Scientist: The target is a DUF6894 domain-containing protein from Alphaproteobacteria: MPRYYFRLTDGKQVFNNHKGIDLAGPAAAREDAVAFARSLAQGAVMPGFNWSGWLVSITDEHGRQVDEVPIDAVG

The starting binder is a nanobody: QVQLVESGGGVVQPGRSLRLSCAASGSLDMVLALGWYRQAPGKQRELVASILILNGRTNYADSVKGRFTISRDNSKNTMYLQMNSLKPEDTAVYYCYALDLGQSTERSLGTYDYWGQGTQVTVSS

Co-folded model of the target and the binder:
């Protein structure tokens, strides 16, 4: 299975998952990123936080960007 | 993988101040936010204040705005809650909290909550 790496970023600093995740392909990787972004947007710790400019970036095992999921686009 | 240790609680008179500290240790590179919750007897645990690690943005419960201040020491992985103008209704166990973006070897990007053991704050005459 291909491996995908996920990063949360506001364009200046990056959180990432160093271990990566083996998934069937880019569509599966996007589904996981959307679910994660939705959980952040709905989180109770930062009520009313403006997620504008925040995104989940997906790269493959060769370092190429596969997709981006803006947090404010998922709800 | 994240350990949180609170200190600074105590018994004080109304109108006085306390400063709580929370020392964070372990694998902190995936911690998105730190915060303080409190729970009074017979009540639900409530968020008091939080700080987003990447940009320092803060959030406060309405009941503490203008009286409490959350801050971090950039060099020590330590978070503080300065509590001024304390009222009897601030009496509670205060918990340090960390929102972590997944320390698991699992396939998901979920979040995980880490909690300290709590420190008692009592405001009474």
């Amino acid at each position: 299975m291909p491996r995908y790496y996920f990063r949360l970023t506001d364009g200046k600093q990056v959180f990432n998952n160093h271990k990566g995740i083996d998934l069937a392909g880019p569509a599966a990787a996007r589904e996981d990123a959307v679910a994660f972004a939705r959980s952040l947007a709905q989180g109770a710790v930062m009520p009313g936080f403006n997620w504008s400019g925040w995104l989940v970036s997906i790269t493959d095992e060769h370092g190429r960007q596969v997709d981006e999921v803006p947090i404010d686009a998922v709800g | 993988q994240v350990q949180l240790v609170e200190s600074g609680g105590g018994v004080v008179q109304p109108g006085r101040s306390l400063r709580l500290s929370c020392a964070a240790s372990g694998s902190l590179d995936m911690v998105l936010a730190l915060g303080w919750y409190r729970q009074a007897p017979g009540k639900q645990r409530e968020l008091v204040a939080s700080i987003l690690i990447l940009n320092g943005r803060t959030n406060y419960a309405d009941s503490v705005k203008g009286r409490f201040t959350i801050s971090r020491d950039n060099s020590k992985n330590t978070m503080y809650l300065q509590m001024n103008s304390l009222k009897p209704e601030d009496t509670a166990v205060y918990y340090c909290y960390a929102l972590d973006l997944g320390q698991s070897t699992e396939r998901s990007l979920g979040t995980y909550d880490y909690w300290g053991q709590g420190t008692q704050v009592t405001v009474s005459s």

Where do they meet?

Colleague: On a largely hydrophobic surface. Numbering each chain sequentially, binder CDR1 covers target Leu8 and Phe15, CDR2 reaches target Phe49 and Trp54, and CDR3 lies against target Phe6, Phe36 and Val45. All structures and changes in binding here are computed, not measured. Residues are the binder's unless I call them the target's.

Scientist: How does L101I/L109F/Y112K affect recognition of the target?

Colleague: Predicted recognition improves greatly, making this the running best. Leu109 touches target Phe6 and Phe36; Phe109 adds target Arg7, Leu8 and Asn17, and neighbouring Ser108 gains hydrogen bonds to target Asp32. Ile101 keeps leucine's partners, and position 112 makes no steady contact. The broader ring plausibly fills the site better, though no mutation is isolated.

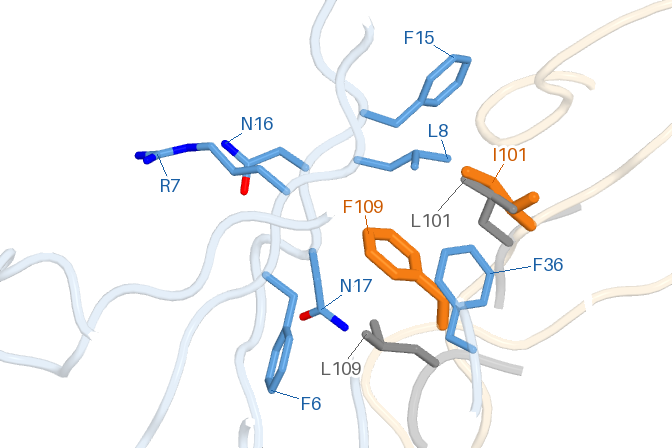
L109F and L101I near target Phe6, Phe15 and Phe36, with old side chains gray, new ones orange and target residues blue. Here and below, any dashes link polar atoms that lie close in one sampled model; the text follows the consensus of the predictions, so the two can differ.

Scientist: Is binding gained or reduced by adding L52Q/L54F/F109L?

Colleague: Sharply reduced, in the prediction. Leu109 loses target Leu8 and Asn17, while polar Gln52 trades target Trp54 for Phe49. Phe54 reaches both those aromatics, apparently without compensating.

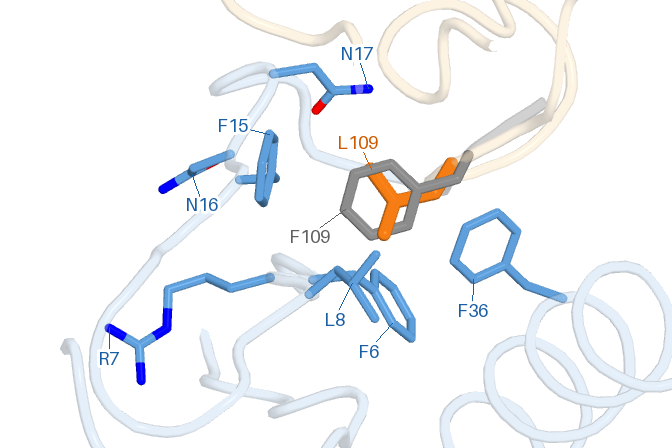
F109L beside target Phe6, Leu8 and Phe36.

Scientist: What is the expected outcome of N55R/Y97D/L99V?

Colleague: Probably diminished binding. Arg55 forms a salt bridge with target Asp10 but approaches the like-charged target Lys12. Asp97 loses tyrosine's packing and hydrogen bond with target Met46, and Val99 retains only target Val45.

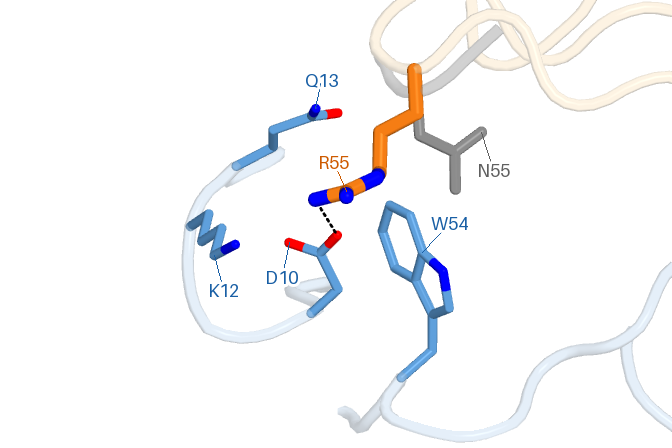
N55R near target Asp10 and Lys12, with the old binder overlaid on the new pose.

Scientist: If the binder carried V31I/S50N/Y97H/L99S, would it bind more strongly?

Colleague: No, it is predicted to weaken greatly. His97 loses target Met46, and Ser99 loses target Met46 and Trp51, although Asn50 hydrogen-bonds to target Val45's backbone. The pose also shifts, obscuring individual effects.

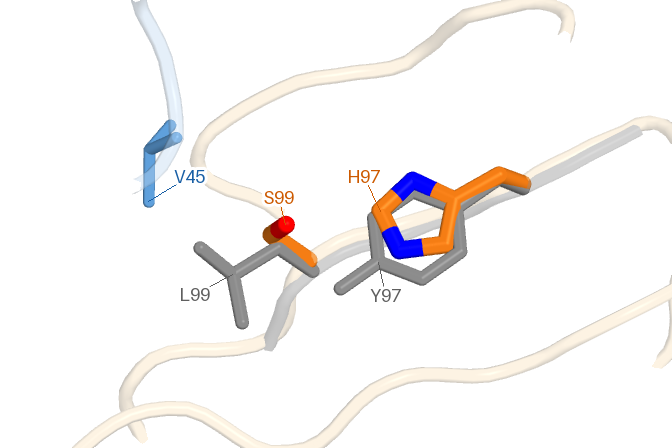
L99S and Y97H near target Val45, with the old binder overlaid on the new pose.

Scientist: Could you explain what N55Q/I101A does to recognition?

Colleague: Predicted recognition suffers badly. Asn55 had touched target Gln13, and Ile101 had bridged target Phe15 and Phe36. Alanine may be too short for that, but this variant cannot be placed reliably, so its contacts are unknown.

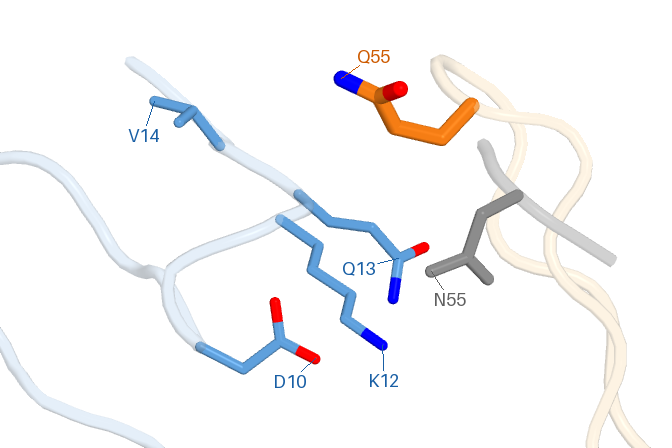
N55Q near target Asp10 and Gln13.

Scientist: Does Y97K/F109Y/D113F gain or lose binding?

Colleague: It loses much predicted binding. Tyr109 keeps only target Phe36, suggesting its hydroxyl fits this greasy patch poorly. Lys97 and Phe113 also let go of target Met46 and Val45, respectively.

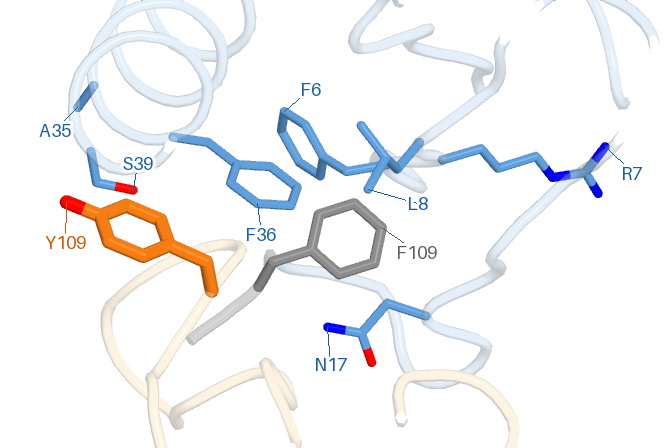
F109Y beside target Phe6 and Phe36.

Scientist: What should we expect from L52V/Y97V/L99F/G110V?

Colleague: Probably weaker binding. Phe99 keeps leucine's partners, but Val97 has no hydroxyl to offer target Met46's backbone. Elsewhere, Leu54 loses target Phe15 and Ile101 loses target Phe36.

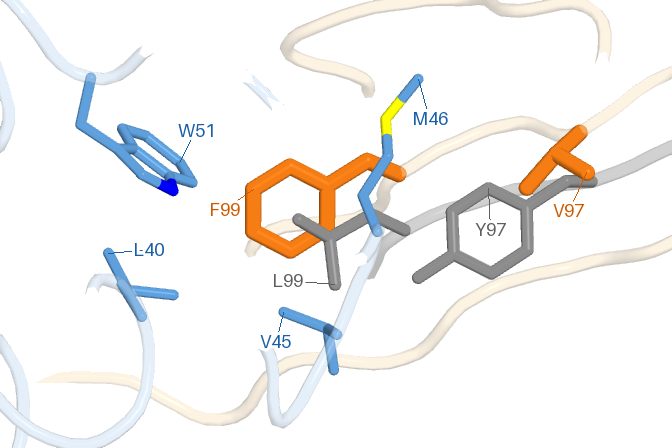
L99F and Y97V near target Val45, Met46 and Trp51.

Scientist: Would N55K/L99I strengthen binding?

Colleague: No, modelled binding falls steeply. Lys55 still touches target Gln13, while Ile99 loses target Trp51. Ile101 also slips off target Phe15, which may matter, but the contacts don't clearly explain so large a drop.

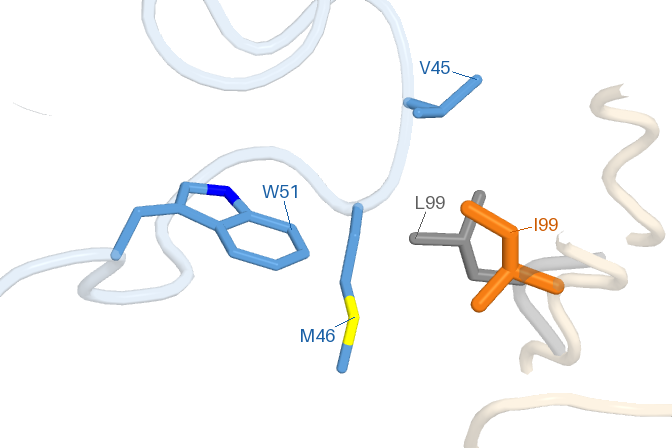
L99I beside target Val45, Met46 and Trp51.

Scientist: How is recognition affected by N55Y/L99V?

Colleague: It looks essentially the same in the prediction, so the running best stays. Tyr55 adds packing against target Lys12, while Val99 loses target Trp51. That tryptophan contact may therefore be dispensable at 99.

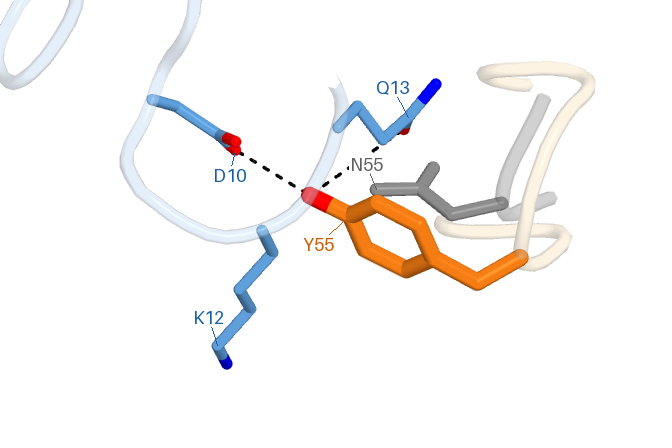
N55Y beside target Lys12 and Gln13.

Scientist: Is binding gained or reduced with R57A/F109M/K112Y?

Colleague: Predicted binding is greatly reduced. Ala57 trades a salt bridge with target Asp10 for contact with target Phe49. Met109 retains target Phe6 and Phe36 but loses target Arg7, Leu8 and Asn17, and Ser108 loses backbone hydrogen bonds. A flexible chain may brace this loop less well than a ring.

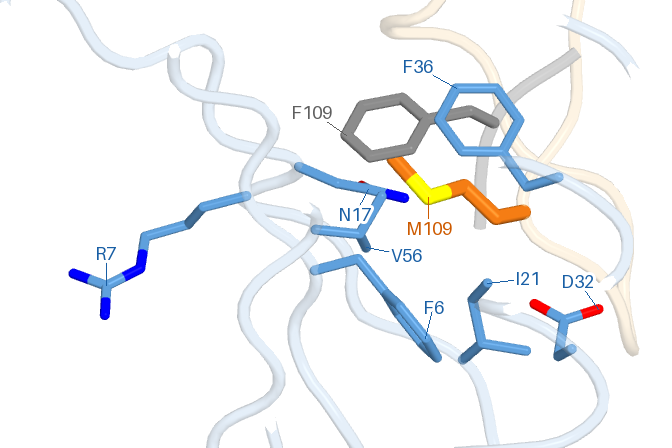
F109M near target Phe6, Ile21 and Phe36.

Scientist: What is the likely result of M30F/R107Y/S108K?

Colleague: Much weaker computed binding. Ser108 had nestled against target Phe6 and hydrogen-bonded to target Asn17 and Asp32; Lys108 merely grazes that asparagine. Lysine may be too bulky here. Phe30 and Tyr107 rest on target Asn16 and Ile21, respectively, without rescuing the variant.

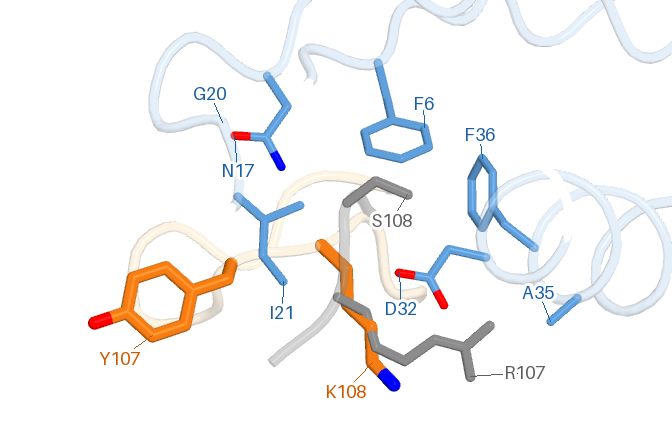
S108K and R107Y near target Asn17, Ile21 and Asp32.

Scientist: With L54S/F109L/G110P/T111K, would binding get stronger?

Colleague: No, it is expected to weaken markedly. Ser54 and Lys111 gain hydrogen bonds to target Gln13 and Ser39, respectively, but position 54 leaves target Phe15, and Leu109 loses target Arg7, Leu8 and Asn17. The polar gains seem a poor exchange for that packing.

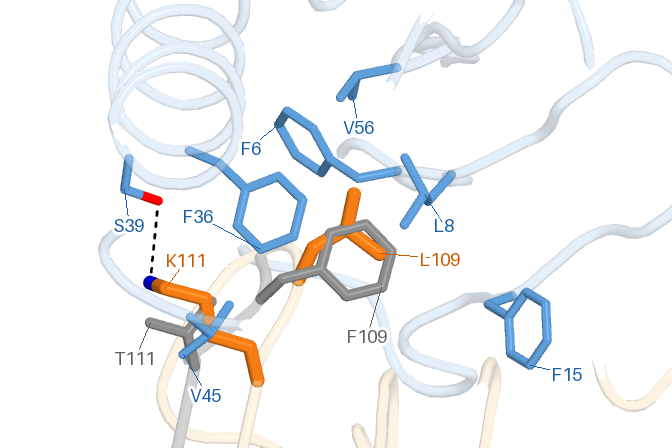
F109L and T111K near target Phe6, Phe36 and Ser39.

Scientist: I wonder how M30N/S108A affects recognition.

Colleague: Predicted recognition improves, and this becomes the running best. Ala108 gives up hydrogen bonds to target Asp32 but keeps target Phe6 and Asn17, suggesting smallness matters more than the hydroxyl. Asn30 only brushes target Phe15. Ile101 gains target Leu8, and Gln103 gains target Asn16 and Asn17, so the benefit may be indirect.

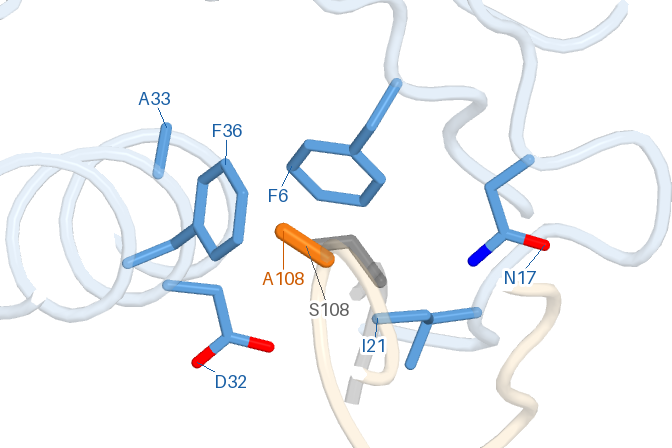
S108A near target Phe6, Asn17 and Asp32.

Scientist: Does binding rise or fall on adding R57A/L99A/G110E/D113I?

Colleague: It rises in the prediction, and all four mutations carry forward. Ala57 removes a positive charge near target Lys12 and touches target Phe49. Ala99 keeps only target Val45, while Leu32 gains target Leu8 and Val45. Glu110 has no steady partner, and Ile113 leaves target Val45 to skim Ala44. Less repulsion and some repacking could explain it.

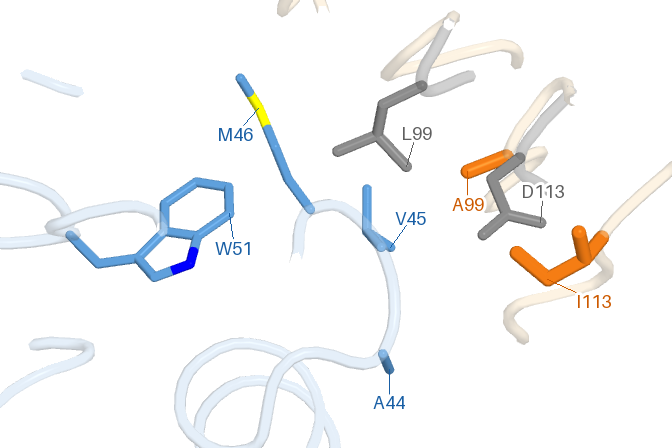
L99A and D113I near target Ala44, Val45 and Trp51.

Scientist: What outcome is expected for N59I/I113F?

Colleague: Probably unchanged binding, so neither is kept. Ile59 exchanges a hydrogen bond to target Pro47's backbone for packing against target Met46, Pro47 and Phe49, perhaps an even trade. Phe113 remains peripheral.

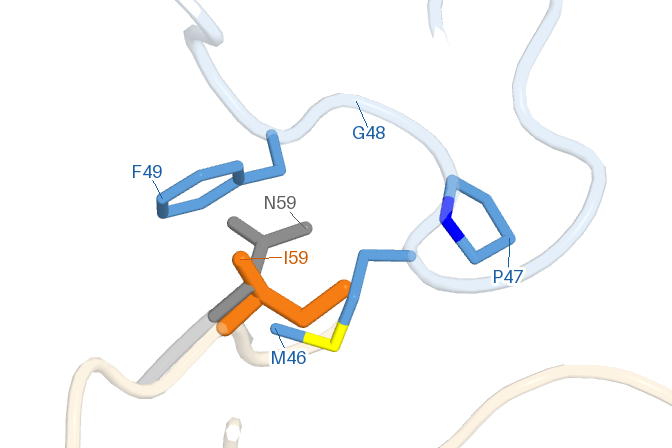
N59I beside target Met46, Pro47 and Phe49.

Scientist: Would D29T/N59D/E106K/R107K tighten binding?

Colleague: No, predicted binding weakens. Lys107 keeps arginine's charge but loses its salt bridge with target Asp32, perhaps lacking the reach. Asp59 moves its hydrogen bond from target Pro47's backbone to Phe49's. Positions 29 and 106 stay marginal.

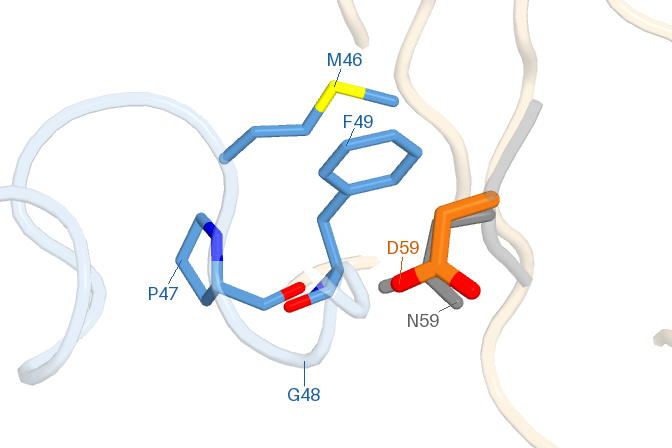
N59D beside target Pro47 and Phe49.

Scientist: What happens to recognition with S50D/N55E/F109L?

Colleague: Modelled recognition suffers greatly. Leu109 loses the ring's contacts with target Arg7, Phe15 and His18, and Glu55 puts negative charge beside target Asp10. Asp50 gains a hydrogen bond to target Met46's backbone, but Tyr97 loses its own, now with target Val45.

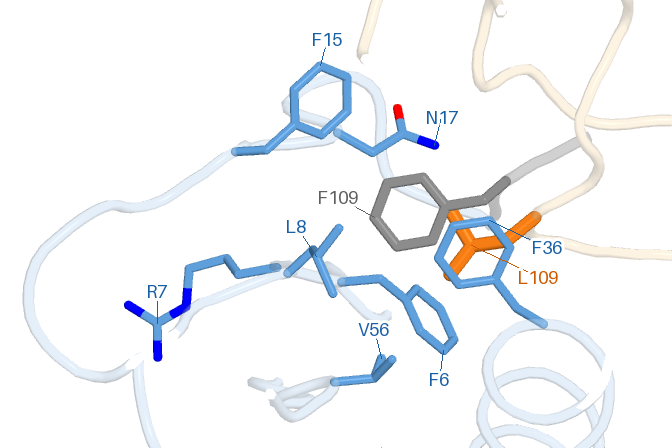
F109L near target Arg7, Phe15 and Phe36.

Scientist: Is binding gained or reduced with A33P/N55L/R107H/I113V?

Colleague: Greatly reduced, by the computation. The shorter, mostly neutral His107 loses the salt bridge with target Asp32. Pro33 meets target Phe15 and Met46, but neighbouring Leu32 loses target Val45, possibly because proline constrains the backbone. Leu55 rests on target Gln13, and Val113 hardly engages.

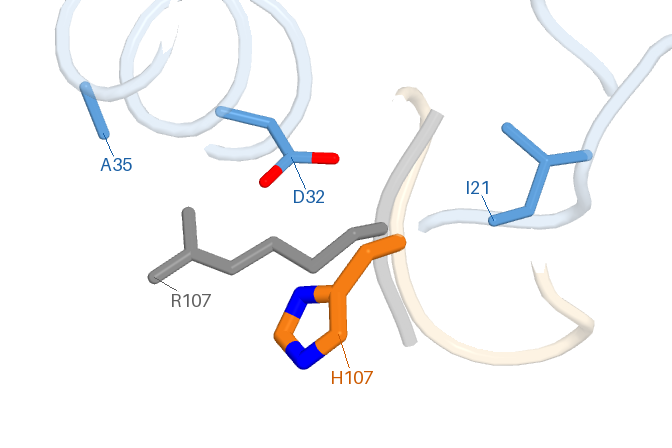
R107H near target Ile21 and Asp32.

Scientist: Which design is best overall?

Colleague: The one carrying M30N/R57A/L99A/L101I/S108A/L109F/G110E/Y112K/D113I, which has a confidently modelled interface and is predicted to bind far better than the start: QVQLVESGGGVVQPGRSLRLSCAASGSLDNVLALGWYRQAPGKQRELVASILILNGATNYADSVKGRFTISRDNSKNTMYLQMNSLKPEDTAVYYCYAADIGQSTERAFETKIYWGQGTQVTVSS

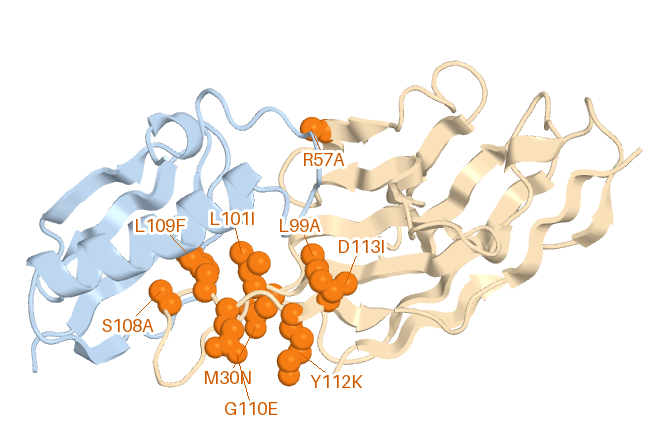
The whole final complex, with the target pale blue, the binder pale orange and mutated side chains as orange spheres.

Scientist: So what does this target want from a binder?

Colleague: The predictions favor hydrophobic cover for its aromatics: Phe109 against target Phe6, Phe15 and Phe36, Ile101 alongside, and leucines at 32, 52 and 54 spanning target Leu8, Phe15, Phe49 and Trp54. Around these, they favor a small residue at 108, Arg107 paired with target Asp32, and Tyr97 hydrogen-bonded to the target backbone near Val45. Alanine can suffice at 57 and 99.

They disfavor replacing Phe109 or Tyr97, crowding 108, trimming 101 to alanine, or putting charge at 55 beside target Asp10 and Lys12. Because every variant combines mutations, these preferences remain inferences.